# Nanobody mutations against a PqqD family protein

The target was a PqqD family protein from a Paludibacteraceae bacterium.

Target sequence: MKIRIKSDIALSKTGFVFNPQTGESFSLNPMGSEIFCLLRDGFSTEEVVKIITDRFDVSAHSFSTDLDDFVAMLRRYELTDEA

Starting nanobody, numbered sequentially along the chain: QVQLVESGGGLVQTGDSLRLSCAASGRTSIIHTMGWFRQAPGKERELVAAITWSDGRTYYADFAKGRFTISRDNAKNMLYLRMSSLKPEDTAVYYCAAQIGKFVVSLPEFYDYWGQGTQVTVSS

All structures and binding outcomes described here were predicted by computation, and none was measured.

## Trial 1: F110W

The predicted interface with F110W was far better than that of the starting design. In the binder's CDR3 loop, Phe110 had rested on the target's helical residues Asp69 and Met73. Trp110 kept both contacts and reached target Asp66 and Phe70, suggesting that the larger indole covered this helix more fully. Binder Val104 also gained target Met73, while binder Leu107 lost target Tyr77. This variant became the baseline.

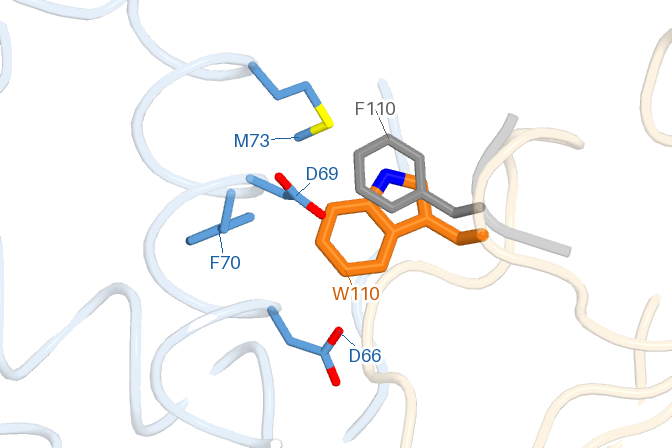
F110W, with the old side chain in gray, the new one in orange, and target Asp66, Asp69, Phe70 and Met73 in blue. Dashes in these pictures mark polar contacts in a single prediction; the text goes by what most predictions agree on, which may be fewer bonds.

## Trial 2: F103Y, S106G and L107Q

When F103Y, S106G and L107Q were tried in CDR3, modelled binding dropped sharply. No reliable pose emerged, and the baseline was kept. In the baseline, binder Phe103 sat in a largely nonpolar pocket formed by target Met31, Gly32, Ile35, Phe63, Asp66 and Phe70. Binder Ser106 hydrogen-bonded to the backbone of target Ser27, and binder Leu107 lay against target Phe26. Disturbing any of these could have contributed.

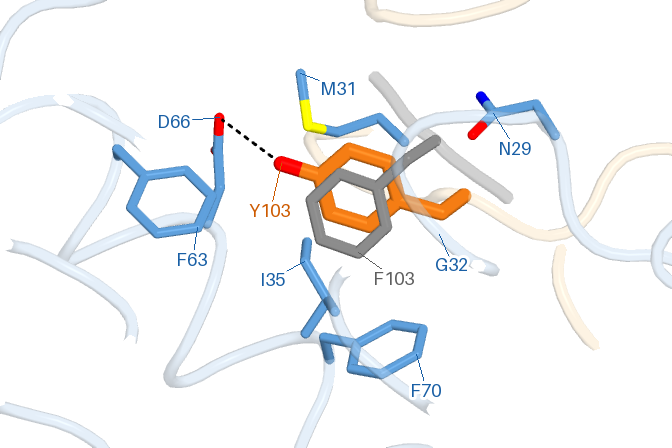
F103Y with target Met31, Ile35, Phe63 and Phe70.

## Trial 3: R57V, F103Y and L107P

With R57V, F103Y and L107P in place, the target was predicted to be engaged far less well than by the baseline. The variant could not be placed with confidence and was dropped. Arg57, in the binder's CDR2, had only grazed target Lys13 and Pro30. The likelier causes were therefore a hydroxyl entering the pocket or a proline constraining CDR3, although the trial did not separate them.

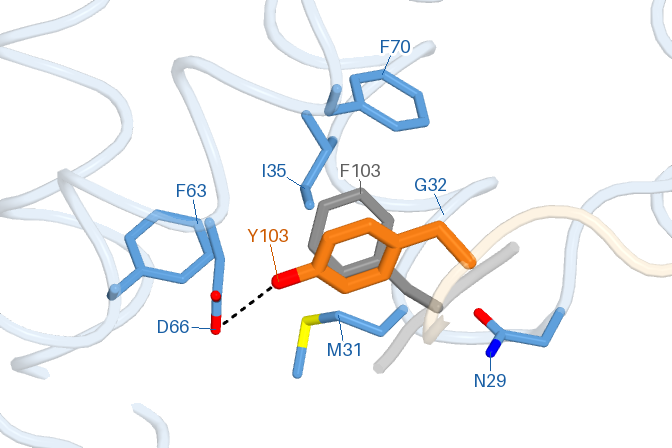
F103Y beside target Asn29, Gly32, Asp66 and Phe70.

## Trial 4: Y59M, V104W and W110M

The sequence containing Y59M, V104W and W110M was predicted to bind much more loosely and was not retained. Binder Val104 had touched target Leu28, Phe70 and Met73, and tryptophan there added target Phe26, Leu74 and Leu79, plus a hydrogen bond to the Phe70 backbone. However, binder Met110 kept only target Met73, and Met59 in CDR2 merely brushed target Ser27, where tyrosine had packed. These losses may have outweighed the gains, or binder Trp104 may have been too bulky.

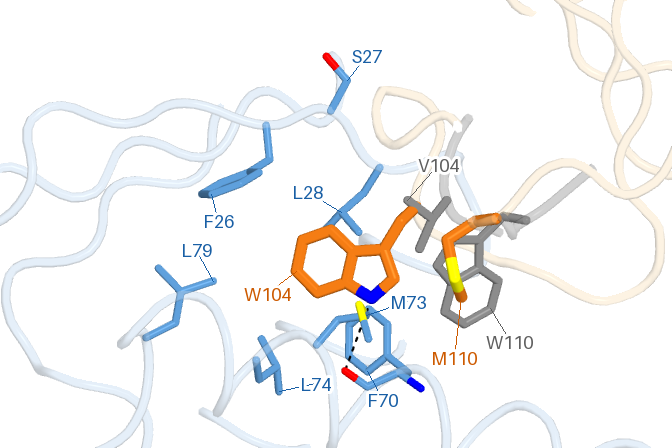
V104W and W110M with target Phe26, Leu28, Phe70, Met73, Leu74 and Leu79.

## Trial 5: S106V

For S106V, the computed binding verdict was strongly unfavorable, and serine was kept. Binder Val106 leaned on target Phe26 but lacked serine's hydrogen bond to the backbone of target Ser27. Neighboring binder Leu107 also lost its contact with Phe26. The small hydroxyl probably held the loop against the target strand in a way that a branched, nonpolar side chain could not.

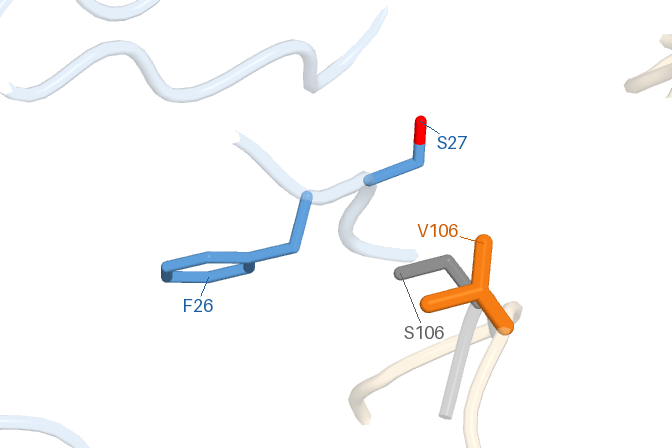
S106V with target Phe26 and Ser27.

## Trial 6: Y59N, V105Q and W110I

The modelled interface for Y59N, V105Q and W110I was far worse than that of the baseline, which stayed in place. No dependable pose was found. Binder Tyr59 and Val105 had both rested on target Ser27, with Val105 also pairing with it backbone to backbone. Polar amides may have suited that surface poorly, and isoleucine at binder position 110 probably covered less of the target helix than tryptophan had.

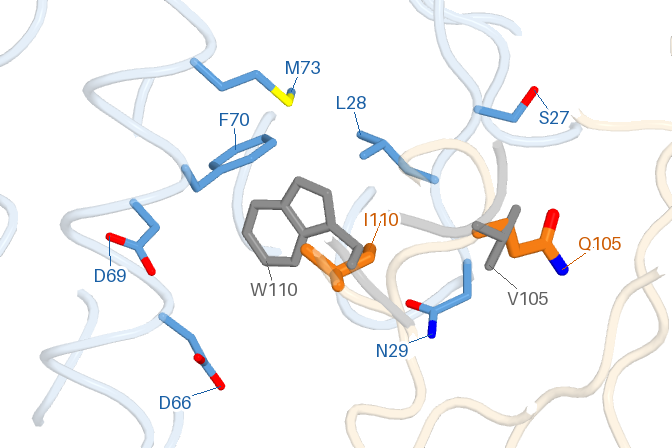
W110I and V105Q laid onto the earlier design's pose, with target Ser27, Asp66, Asp69, Phe70 and Met73.

## Trial 7: R57V, F103T and L107R

R57V, F103T and L107R were tried together, and predicted binding fell steeply. The variant had no trustworthy pose and was discarded. Threonine at binder position 103 would be expected to leave much of the pocket empty, while arginine at 107 put a charge where leucine had met target Phe26. Neither effect was isolated.

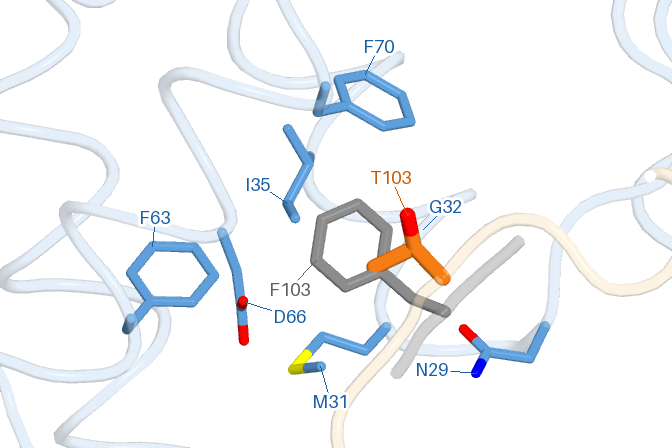
F103T with target Met31, Ile35, Phe63 and Phe70.

## Trial 8: Y59E

With Y59E in place, modelled engagement of the target was far poorer than for the baseline, so tyrosine remained. Binder Glu59 preserved the packing against target Ser27 and even added a hydrogen bond to it, so the contacts did not explain the result. One possibility was the cost of partly burying a negative charge with no positive partner.

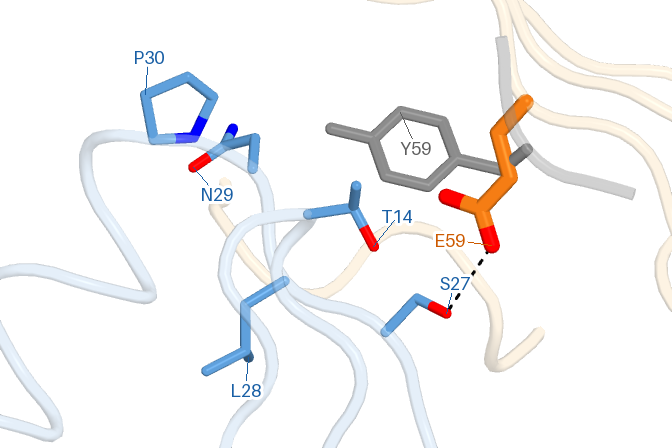
Y59E with target Thr14, Ser27, Leu28, Asn29 and Pro30.

## Trial 9: F103Y

The sequence containing F103Y alone was predicted to bind far more loosely and was set aside. Binder Tyr103 retained the pocket contacts and the main-chain hydrogen bond with target Asn29. Elsewhere, binder Val104 lost target Met73 and binder Trp110 lost target Asp66, although binder Leu107 regained target Tyr77. The hydroxyl was probably poorly accommodated in the nonpolar pocket, which may also have contributed to trials 2 and 3.

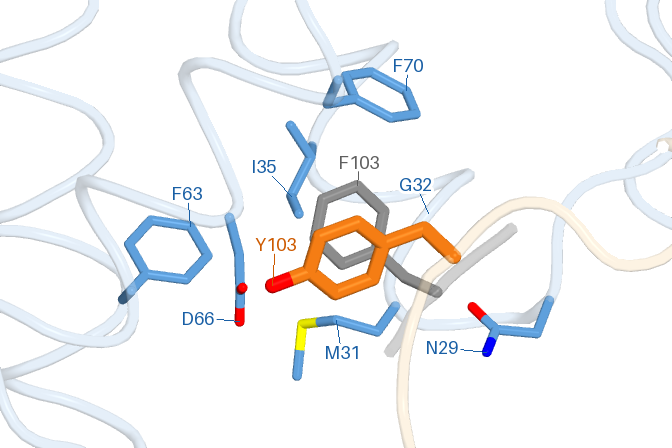
F103Y among target Asn29, Met31, Ile35, Phe63 and Phe70.

## Trial 10: F103L, V105I and S106N

For F103L, V105I and S106N, the predicted effect on binding was highly unfavorable, and the baseline stood. Binder Ile105 added contacts with target Leu28 and Asn29, and binder Asn106 preserved the hydrogen bond to target Ser27. However, binder Leu103 fell short of target Phe63 and Asp66, while binder Val104 and Trp110 lost target Leu28 and Asp66, respectively. An underfilled pocket was a plausible cause, but the other mutations could not be excluded.

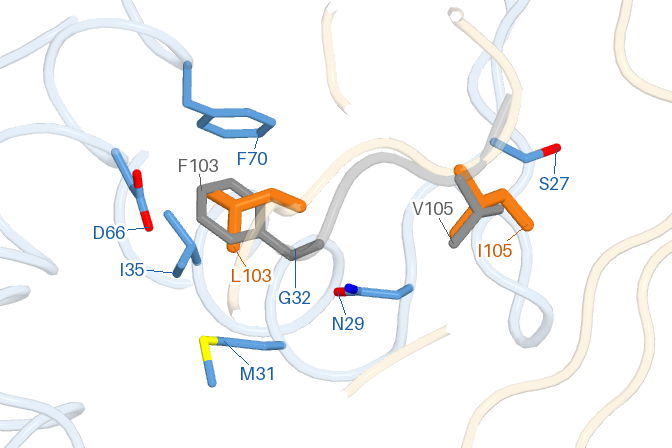
F103L and V105I with target Ser27, Asn29, Met31, Ile35 and Phe70.

## Trial 11: V104T

The computed interface for V104T was much worse than that of the baseline, and valine was retained. The variant yielded no convincing pose. Threonine is close to valine in shape but replaces a methyl with a hydroxyl, so the result suggested that the patch formed by target Leu28, Phe70 and Met73 required a nonpolar partner.

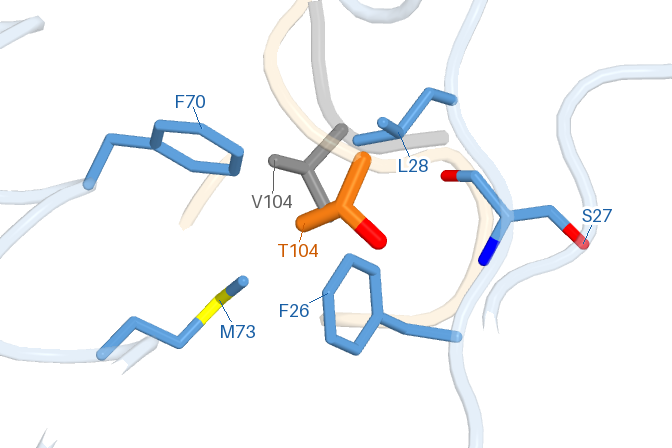
V104T laid onto the earlier design's pose, with target Leu28, Phe70 and Met73.

## Trial 12: F103W, V105I and L107F

When F103W, V105I and L107F were tried, modelled binding rose. Binder Trp103 kept all of phenylalanine's contacts and also reached target Leu67. Binder Ile105 maintained backbone pairing with target Ser27 while adding Leu28 and Asn29, and binder Phe107 extended from target Phe26 to Met73 and Tyr77. Binder Ser106 lost its packing against target Ser27 but kept the hydrogen bond. Larger hydrophobic side chains appeared to fill the site better, although no single mutation could be credited. All three entered the new baseline.

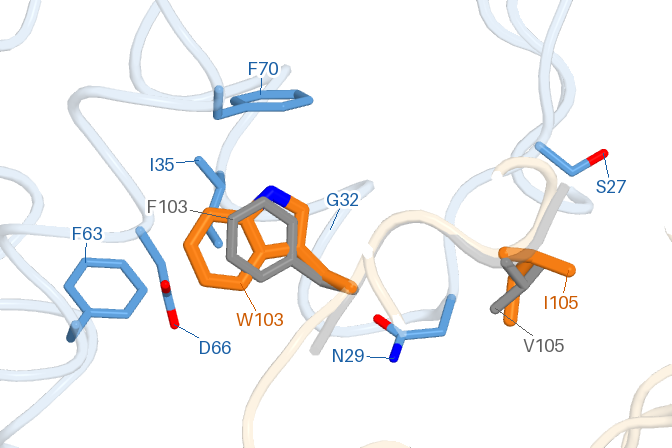
F103W and V105I with target Ser27, Asn29, Ile35, Phe63 and Phe70.

## Trial 13: Y59Q, K102Y and W103I

With Y59Q, K102Y and W103I in place, predicted engagement was far weaker than for the new baseline. The binder's position was uncertain, and the mutations were dropped. Binder Lys102 had formed a salt bridge with target Asp66, which tyrosine could not reproduce, and binder Tyr59 had hydrogen-bonded to the backbone of target Leu28. Losing these interactions or the large ring at binder position 103 could have been responsible.

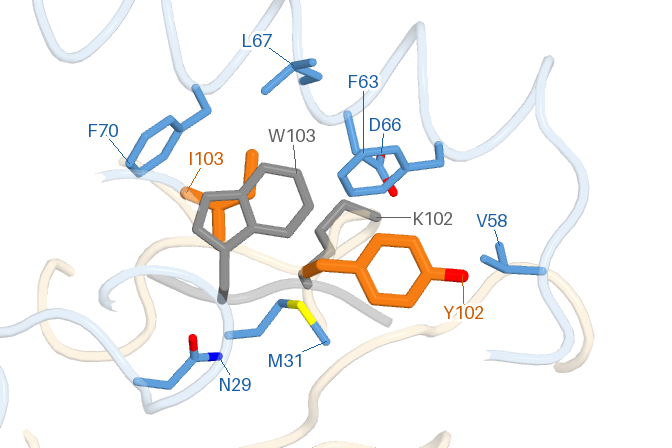
W103I and K102Y with target Asn29, Met31, Phe63, Asp66, Leu67 and Phe70.

## Trial 14: S106R

The sequence containing S106R was predicted to bind much less tightly and was not carried forward. Binder Arg106 still touched target Phe26, and it gained a salt bridge with target Glu24 and a hydrogen bond to the backbone of target Ser25. Like valine, however, it gave up the hydrogen bond to target Ser27. New polar contacts from a long, flexible side chain apparently did not replace that short link.

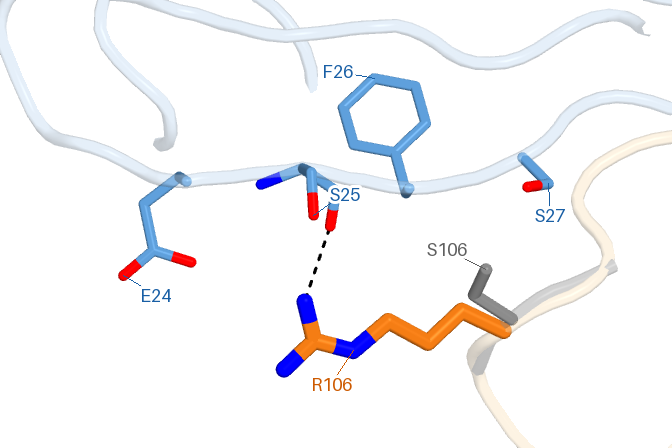
S106R with target Glu24, Ser25, Phe26 and Ser27.

## Trial 15: Q99S

For Q99S, the modelled verdict was strongly unfavorable, and glutamine stayed. No reliable complex was obtained. Binder Gln99 had made only glancing contact with target Asn29, too little to explain the loss. It may instead have supported the shape of CDR3 from the start of the loop.

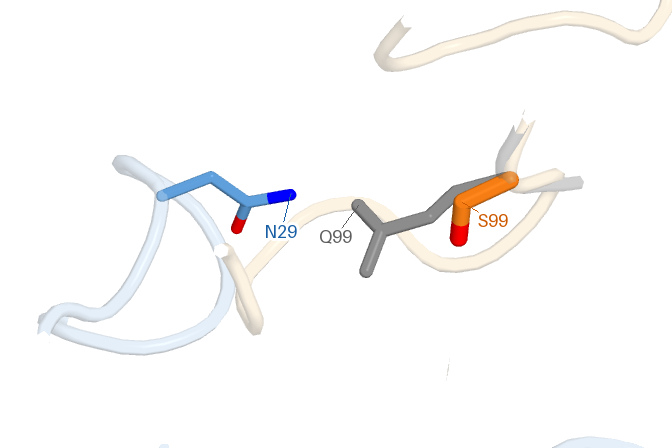
Q99S laid onto the earlier design's pose, with target Asn29.

## Trial 16: W110F

The predicted interface for W110F was far worse than that of the baseline, so tryptophan was kept. Binder Phe110 held target Asp69 and Met73 but lost Asp66 and Phe70. The salt bridge from binder Lys102 to target Asp66 also disappeared, while one formed between binder Glu109 and target Arg76. This reversal of trial 1 supported the value of the larger ring in a second sequence background.

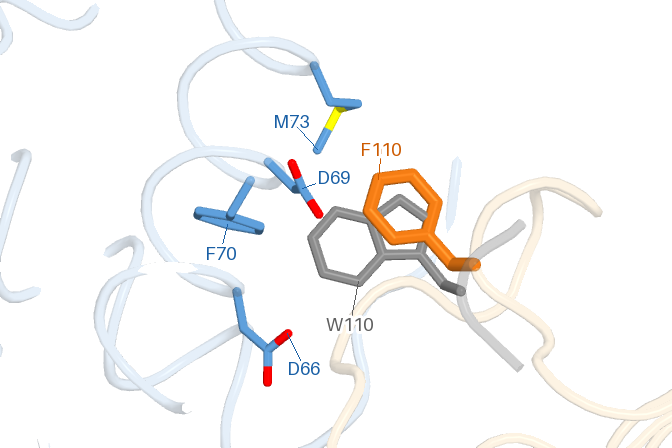
W110F with target Asp66, Asp69, Phe70 and Met73.

## Trial 17: Y59V

When Y59V was tried, predicted binding held about steady, and the baseline was left unchanged. Binder Val59 still rested on target Ser27 but lost the hydrogen bond to the backbone of target Leu28. That bond and the aromatic ring thus seemed dispensable, consistent with charge having been the difficulty in Y59E.

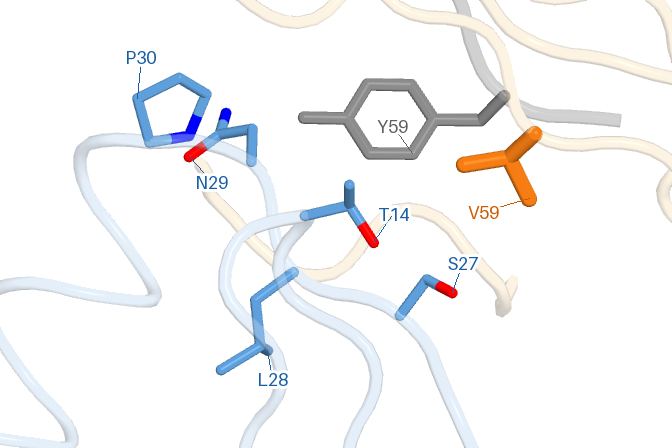
Y59V with target Thr14, Ser27, Leu28, Asn29 and Pro30.

## Final design

The best design came from trial 12 and carried F103W, V105I, L107F and F110W. Its interface was modelled with confidence, and it was predicted to bind far better than the starting nanobody.

Final sequence: QVQLVESGGGLVQTGDSLRLSCAASGRTSIIHTMGWFRQAPGKERELVAAITWSDGRTYYADFAKGRFTISRDNAKNMLYLRMSSLKPEDTAVYYCAAQIGKWVISFPEWYDYWGQGTQVTVSS

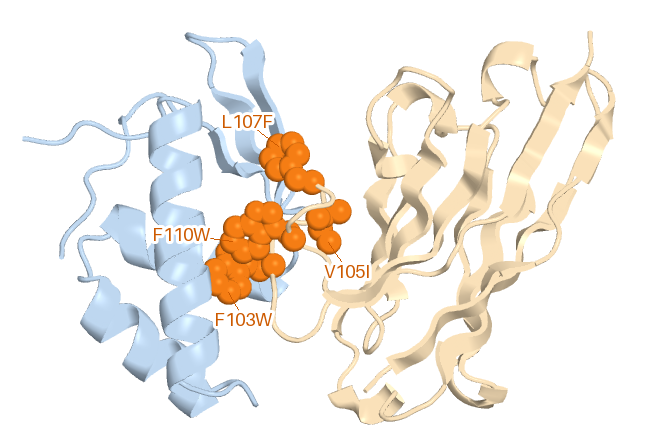
The final complex, with the target in pale blue, the binder in pale orange and the side chains that differ from the start as orange spheres.

## What the predictions favored

Binder CDR3 carried the interface, forming backbone hydrogen bonds with target Ser27 and Asn29 and setting hydrophobic side chains against the nearby helices. The best-supported gain was tryptophan at binder position 110, spanning target Asp66, Asp69, Phe70 and Met73. The predictions also favored a large aromatic ring without a hydroxyl at binder position 103, with Trp103, Ile105 and Phe107 beneficial as a set.

Elsewhere on the binder, they favored keeping nonpolar Val104, the small hydrogen-bond donor Ser106, and Gln99. Lys102 supplied a salt bridge but was never tested alone, and position 59 accepted tyrosine or valine. The changes to avoid were an added hydroxyl at 103 or 104, glutamate at 59, valine or arginine at 106, and a smaller side chain at 110.